# Minibinder mutations against ubiquitin-conjugating enzyme E2 B

The target is ubiquitin-conjugating enzyme E2 B.

Target sequence: MSTPARRRLMRDFKRLQEDPPVGVSGAPSENNIMQWNAVIFGPEGTPFEDGTFKLVIEFSEEYPNKPPTVRFLSKMFHPNVYADGSICLDILQNRWSPTYDVSSILTSIQSLLDEPNPNSPANSQAAQLYQENKREYEKRVSAIVEQSWNDS

Starting binder sequence: QEEDEEIEELIEKILKLLKAIHKLVSSKFLRLFEESDDDGGNSSFFKKLFHFQILYHEARRKLRRMLRRIRRRRRRRERQ

Predicted complex (target, then binder):
């Protein structure tokens, strides 16, 4: 009945509860262990501070040998996040390792919020503002932080 | 002043208690999860746990924001 991917996801869930990283949470969705709901809180001292950003994570039966797909459900303005919420992050693509788990995925995405990668632009407007007009970038980010509080 | 120091100490104690409560509740959910062998019953459990996690982080965020404001006020007074 249980598959290797499902058993690994149970271990990931256990680690996430026993040793929760600061500012991230995740759990399987209501009727599907292969799909998780997650939230990332914007780190203190960053433009994303106090933001409440919801994500969905979809696993295949090849997990952890293949990365999951991760997508923001909350509206986002970030150089490495596409308009549909998908994320340009190397550990979710060609730098994936089976040793990464849900906890490390969520913390890596949280770190990406404060450390955009200029070499992987998914949102050209956000990337341009980040490099050329930090004041306007932070204004746009502040707006989506406020919007995140109203997203359900 | 003395009020700021007392409030700062109280906030730190509350944060410590909040962390302890988080550990206890998370451990309870984990035990219930390990005892469950139910393909369908987990939906209510995960929803309650996820809601609790959001409430915990929101409470922690608000307390840490208050702590930052108090510490900034104390630093300004020390310079004067």
């Amino acid at each position: 009945m249980s598959t290797p991917a499902r058993r690994r996801l149970m271990r990931d869930f256990k680690r996430l509860q026993e040793d929760p990283p600061v500012g991230v949470s995740g759990a399987p969705s209501e009727n599907n262990i292969m799909q998780w709901n997650a939230v990332i809180f914007g780190p203190e001292g960053t433009p994303f501070e106090d933001g409440t950003f919801k994500l969905v994570i979809e696993f295949s039966e090849e997990y952890p040998n293949k990365p999951p797909t991760v997508r923001f459900l909350s509206k986002m303005f970030h150089p490495n996040v596409y308009a549909d919420g998908s994320i340009c992050l190397d550990i979710l693509q060609n730098r994936w390792s089976p040793t990464y788990d849900v906890s490390s995925i969520l913390t890596s995405i949280q770190s990406l919020l404060d450390e955009p990668n200029p070499n992987s632009p998914a949102n050209s407007q956000a990337a341009q503002l980040y490099q050329e007009n930090k004041r306007e970038y932070e204004k746009r980010v502040s707006a989506i932080v406020e919007q995140s509080w109203n997203d359900s | 002043q003395e009020e700021d120091e007392e409030i700062e100490e109280l906030i730190e104690k509350i944060l410590k208690l909040l962390k302890a409560i988080h550990k206890l509740v998370s451990s309870k959910f984990l035990r219930l999860f390990e005892e469950s062998d139910d393909d369908g019953g987990n939906s209510s459990f995960f929803k309650k746990l996820f809601h609790f996690q959001i409430l915990y982080h929101e409470a922690r965020r608000k307390l840490r924001r208050m702590l930052r404001r108090i510490r900034r006020r104390r630093r300004r007074r020390e310079r004067q």

All structures and binding changes here come from a prediction model's assessment of each variant, not from measurement.

## The target's helix and strands

L30F+L49N+Q53I is a poorer predicted binder than the starting design, the first template. In the template, binder L30 rests against target K14 and E18, L49 against target F13 and Q17, and Q53 against target S25. The candidate has no reliable pose, though a polar asparagine plausibly suits the F13 ring less well than leucine.

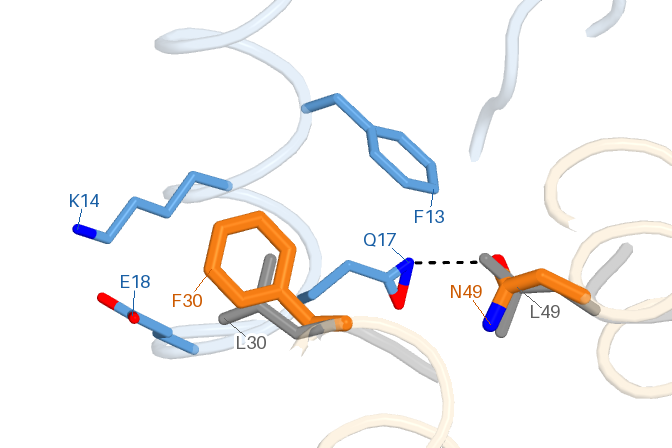
L30F+L49N near target F13, K14, Q17 and E18, with old side chains gray, new ones orange and target residues blue. Throughout, dashed lines are the polar contacts of just the one model drawn; only those that persist from model to model count as bonds in the text.

G40Q+H57V+R65N underperforms in silico and cannot be placed with confidence. Of these binder residues, only H57 has steady contacts in the template, hydrogen-bonding to target S25 and packing against target F41. Valine's side chain cannot form hydrogen bonds, which may explain the loss.

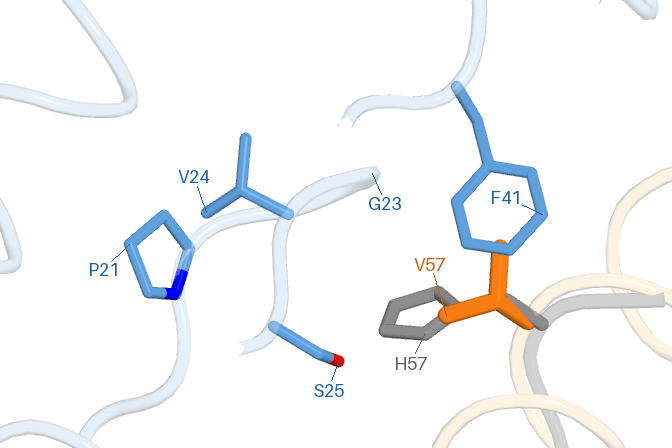
H57V, overlaid on the template's pose, near target G23, S25 and F41.

Predicted affinity is lower for H57Q+R61Y+R65Y, whose pose is also uncertain. It replaces the histidine and two arginines, including binder R61, which lies against target D50. Removing positive charge near an acidic loop could contribute, but no mutation is isolated.

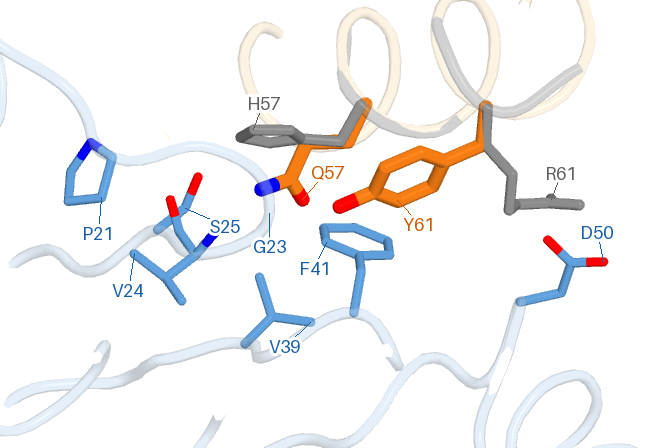
H57Q+R61Y, overlaid on the template's pose, near target S25, F41 and D50.

F29Y+S44R+K48E is predicted to be advantageous and becomes the template. None of these positions touches the target steadily before or after, and binder L49 loses its contact with target Q17. The contacts do not explain the gain.

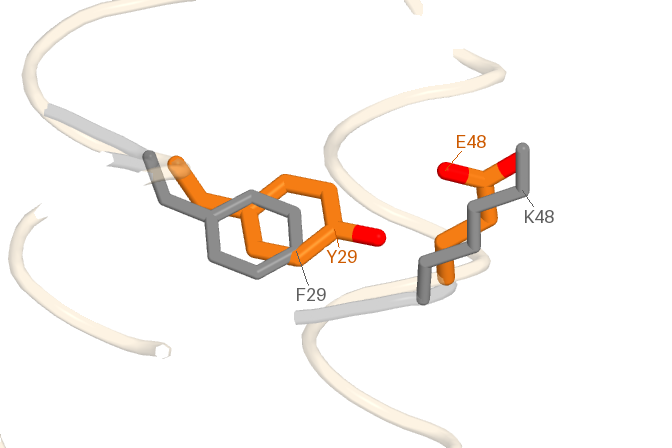
F29Y+K48E, with no target residue close enough to draw.

I54V+H57Q is predicted to be harmful. The smaller binder V54 still meets target V39. Q57 exchanges the histidine's hydrogen bond to target S25 for bonds to the backbone of target P21, G23 and V24. Elsewhere, binder R61 forms a salt bridge with target D50 but leaves W149, and binder F33 leaves target F13. The new polar contacts may not make up for the lost packing.

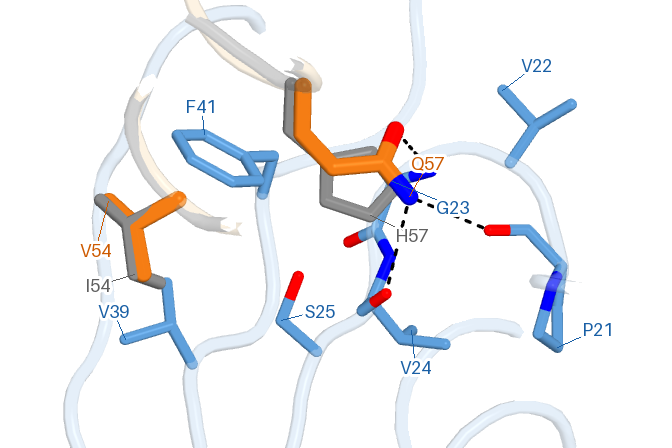
I54V+H57Q near target G23, S25 and V39, with the old binder overlaid on the new pose.

## The aromatic residues and nearby loops

L30K+S43G+R61A underperforms badly in silico, with no dependable pose. In the template, binder S43 touches target E30 and hydrogen-bonds to N31, while binder R61 lies along target F41, D50 and W149. Glycine and alanine strip away those side chains, and lysine at position 30 risks repulsion from target K14.

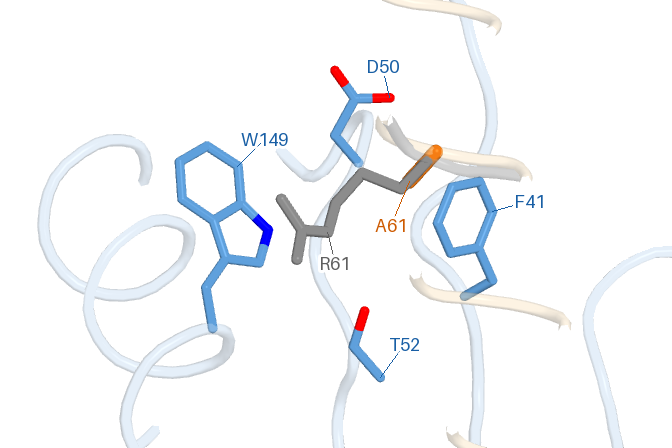
R61A, overlaid on the template's pose, near target F41, D50 and W149.

L30K+H57S+R65K is a much poorer predicted binder, again without a trustworthy pose. Lysine could preserve binder R65's salt bridge to target D50, so the other mutations are likelier causes. L30K repeats the possible charge conflict, and serine may be too short to match histidine's contacts with target G23 and S25.

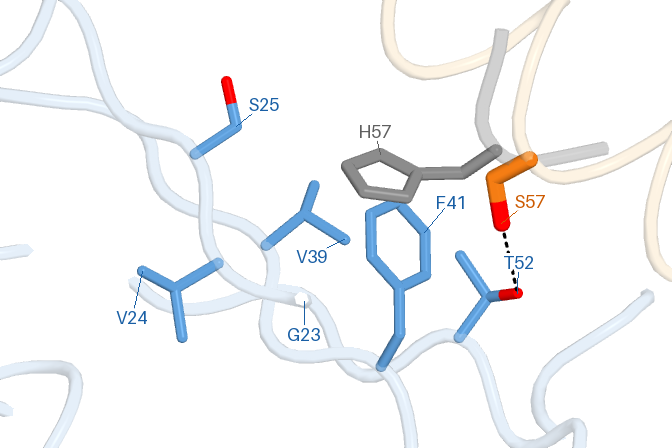
H57S near target G23, S25 and F41.

L49I+Q53S+R61M outperforms the template in silico and replaces it. Binder I49 keeps target F13 and regains Q17. S53 hydrogen-bonds to target S25, where glutamine only packed. M61 stays against target D50 but gives up F41 and W149. Binder F46 also reaches target M10, and binder F50 reaches S25. A closer fit along helix and strand is a plausible explanation, with the credit shared.

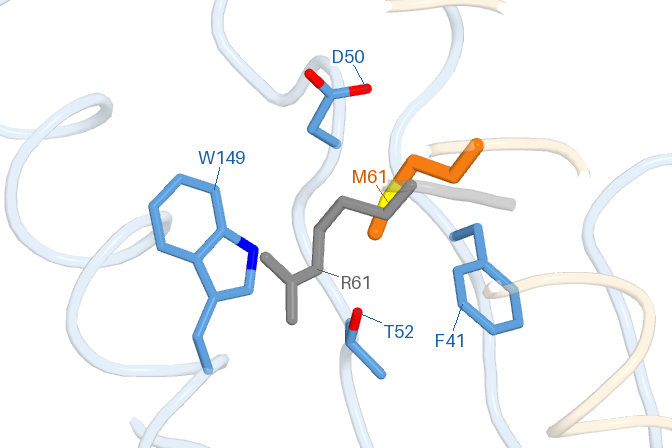
R61M near target F41, D50 and W149.

Predicted affinity is higher with F33M+S43G, which is carried forward. Binder F33 touched target M10, whereas the flexible M33 settles against F13, as binder L30 now does too. G43 only grazes target E30, and a close like-charge approach between binder E34 and target E18 disappears. Better burial of F13 and less repulsion may both help. S43G evidently need not be costly, despite appearing in an earlier loss.

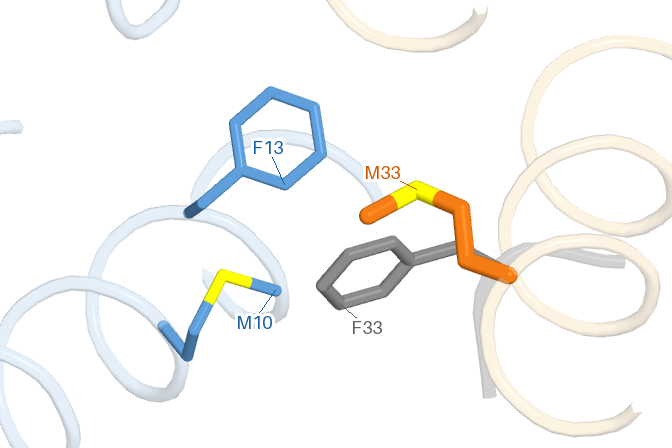
F33M near target M10 and F13.

## The acidic loops and the F41 region

R64I+M66L is predicted to be severely damaging. Binder R64 packs and forms a salt bridge with target E44, which the shorter, uncharged isoleucine scarcely reaches. Position 66 has no steady contact in either form, so the lost bridge is the likeliest cause, even though binder M61 gains target F41.

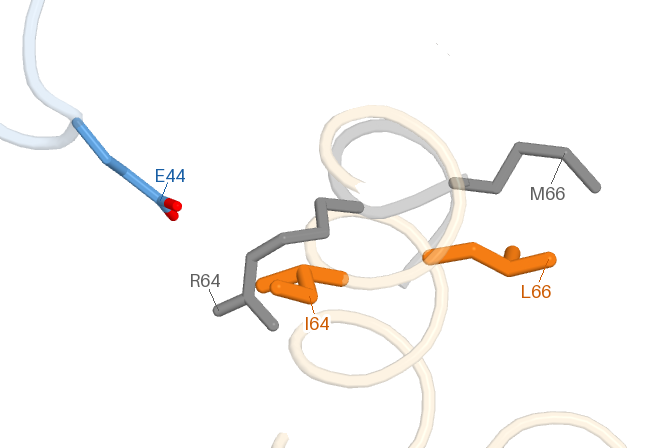
R64I+M66L near target E44.

E58A+R60I is predicted to be tolerated, with little change, and is not adopted. Binder A58 meets target F41 as glutamate did, and position 60 still just brushes target V22. Binder H57 gains packing on V22 but loses its hydrogen bond to target S25, while M61 shifts from target D50 to F41. These and other small exchanges appear to cancel.

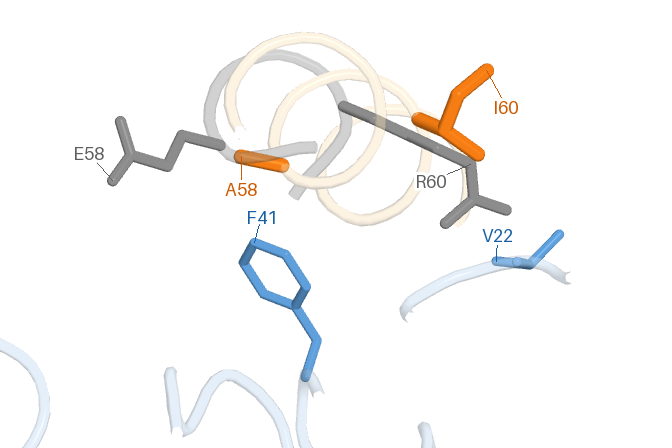
E58A+R60I near target V22 and F41.

Predicted affinity is far lower for I49Q+H57Y+R68H, which finds no convincing pose. Glutamine puts a polar group beside target F13, and tyrosine may crowd the histidine's site at target G23, S25 and F41. Histidine at position 68, short and mostly neutral, is unlikely to keep the arginine's salt bridges to target E44, E49 and D50. Any of these could be responsible.

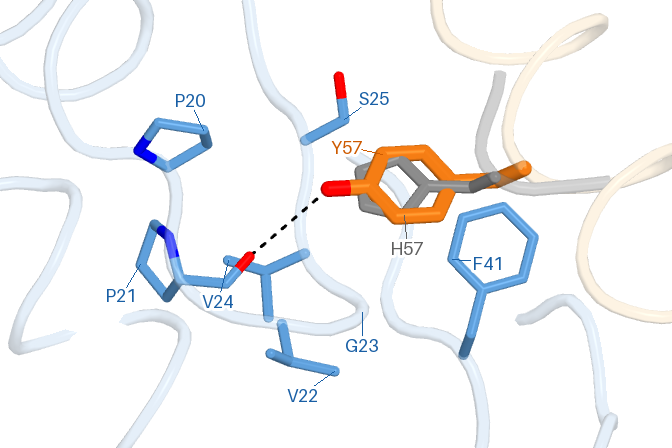
H57Y near target G23, S25 and F41.

L24A+R65K+R72E is predicted to be harmless but no improvement, so the template stands. Binder positions 24 and 72 make no steady target contact, and K65 maintains the salt bridge to target D50. Binder R68 loses its own bridge to D50 and its packing on target E49, apparently at little cost.

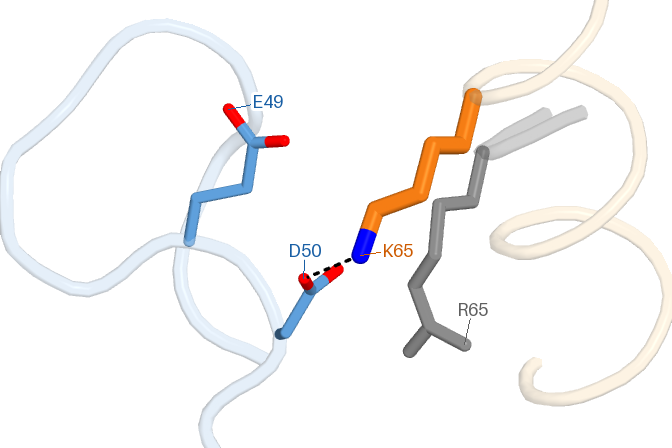
R65K near target E49 and D50.

E34R+E58Q+R65M is predicted to be very harmful. Binder Q58 still packs against target F41, but R34 loses the salt bridge to target K14, and M65 loses the one to target D50. Binder H57's hydrogen bond to target S25 also goes. The broken charge pairs, on opposite sides of the interface, probably account for much of the drop.

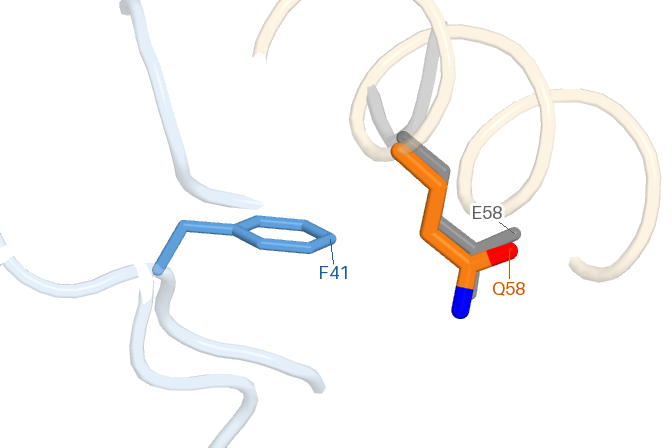
E58Q near target F41.

E58A+R60I+R65K is a better predicted binder and becomes the template. Binder A58 and I60 behave as before, and H57 again trades its bond to target S25 for packing on V22. K65 now forms salt bridges with both target E49 and D50. Since E58A+R60I alone was neutral on the same template, R65K makes the difference here, perhaps through the added bridge. The benefit seems to depend on context, as it did not appear alongside L24A+R72E.

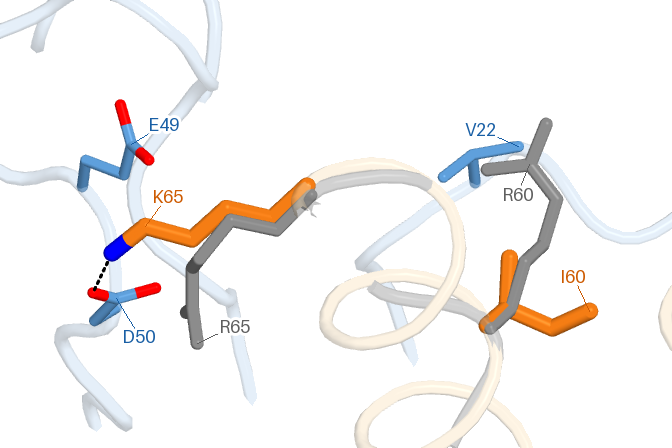
R60I+R65K near target V22, E49 and D50, with the old binder overlaid on the new pose.

I54V+H57Q+R64I underperforms sharply in silico, leaving the pose unresolved. It shortens the side chain on target V39 and removes the charge facing target E44. It also replaces a histidine that packs against target V22, G23 and F41 and hydrogen-bonds to the G23 and V24 backbone. Each mutation has appeared in an earlier loss.

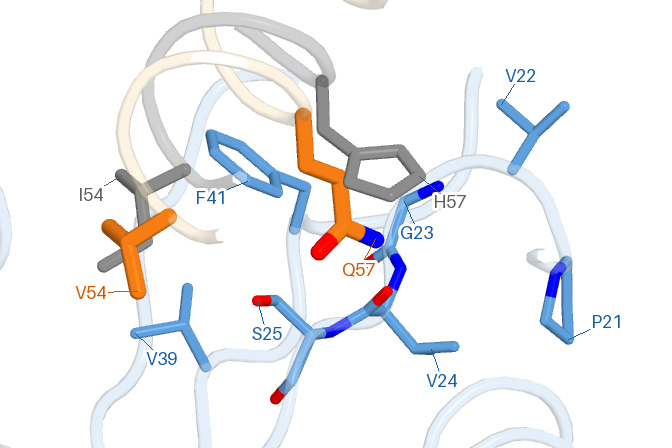
I54V+H57Q, overlaid on the template's pose, near target G23, V24, V39 and F41.

## The whole interface

The best design overall carries F29Y+F33M+S43G+S44R+K48E+L49I+Q53S+E58A+R60I+R61M+R65K. It is a far better predicted binder than the start, and its interface is modelled with confidence.

Final binder sequence: QEEDEEIEELIEKILKLLKAIHKLVSSKYLRLMEESDDDGGNGRFFKEIFHFSILYHAAIMKLRKMLRRIRRRRRRRERQ

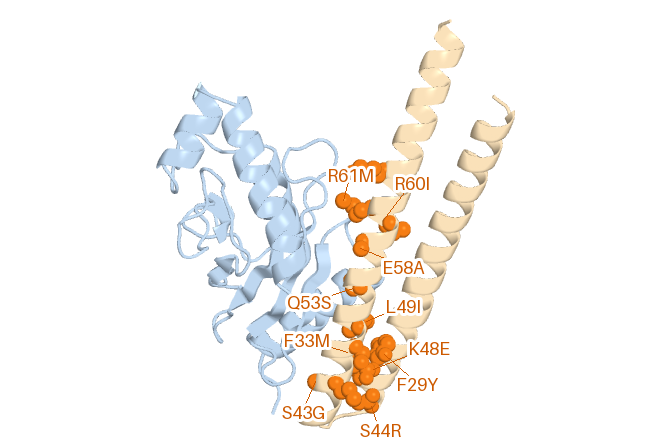
The final complex, with the target pale blue, the binder pale orange and side chains that differ from the start as orange spheres.

The predictions favor hydrophobic cover for target F13, supplied by binder L30, M33, F46 and I49. Along the target's strands, binder F50 spans S25 to A27, N37 and A38, while I54 meets V39 and a small polar S53 hydrogen-bonds to S25. F46 and F50 are never varied, so their importance is inferred from contacts alone.

Histidine is favored at binder position 57, where it combines packing on target V22, G23 and F41 with backbone hydrogen bonds. Every candidate replacing it fares worse, although each carries other mutations too. Beside it, alanine suffices at position 58. The target's acidic E44, E49 and D50 call for long, positively charged side chains, here binder R64, K65 and R68.

The predictions argue against polar amides at binder position 49, lysine or arginine facing target K14 from positions 30 and 34, and uncharged residues at 64, 65 and 68. Because the mutations come in groups, these preferences are inferences from the pattern across candidates.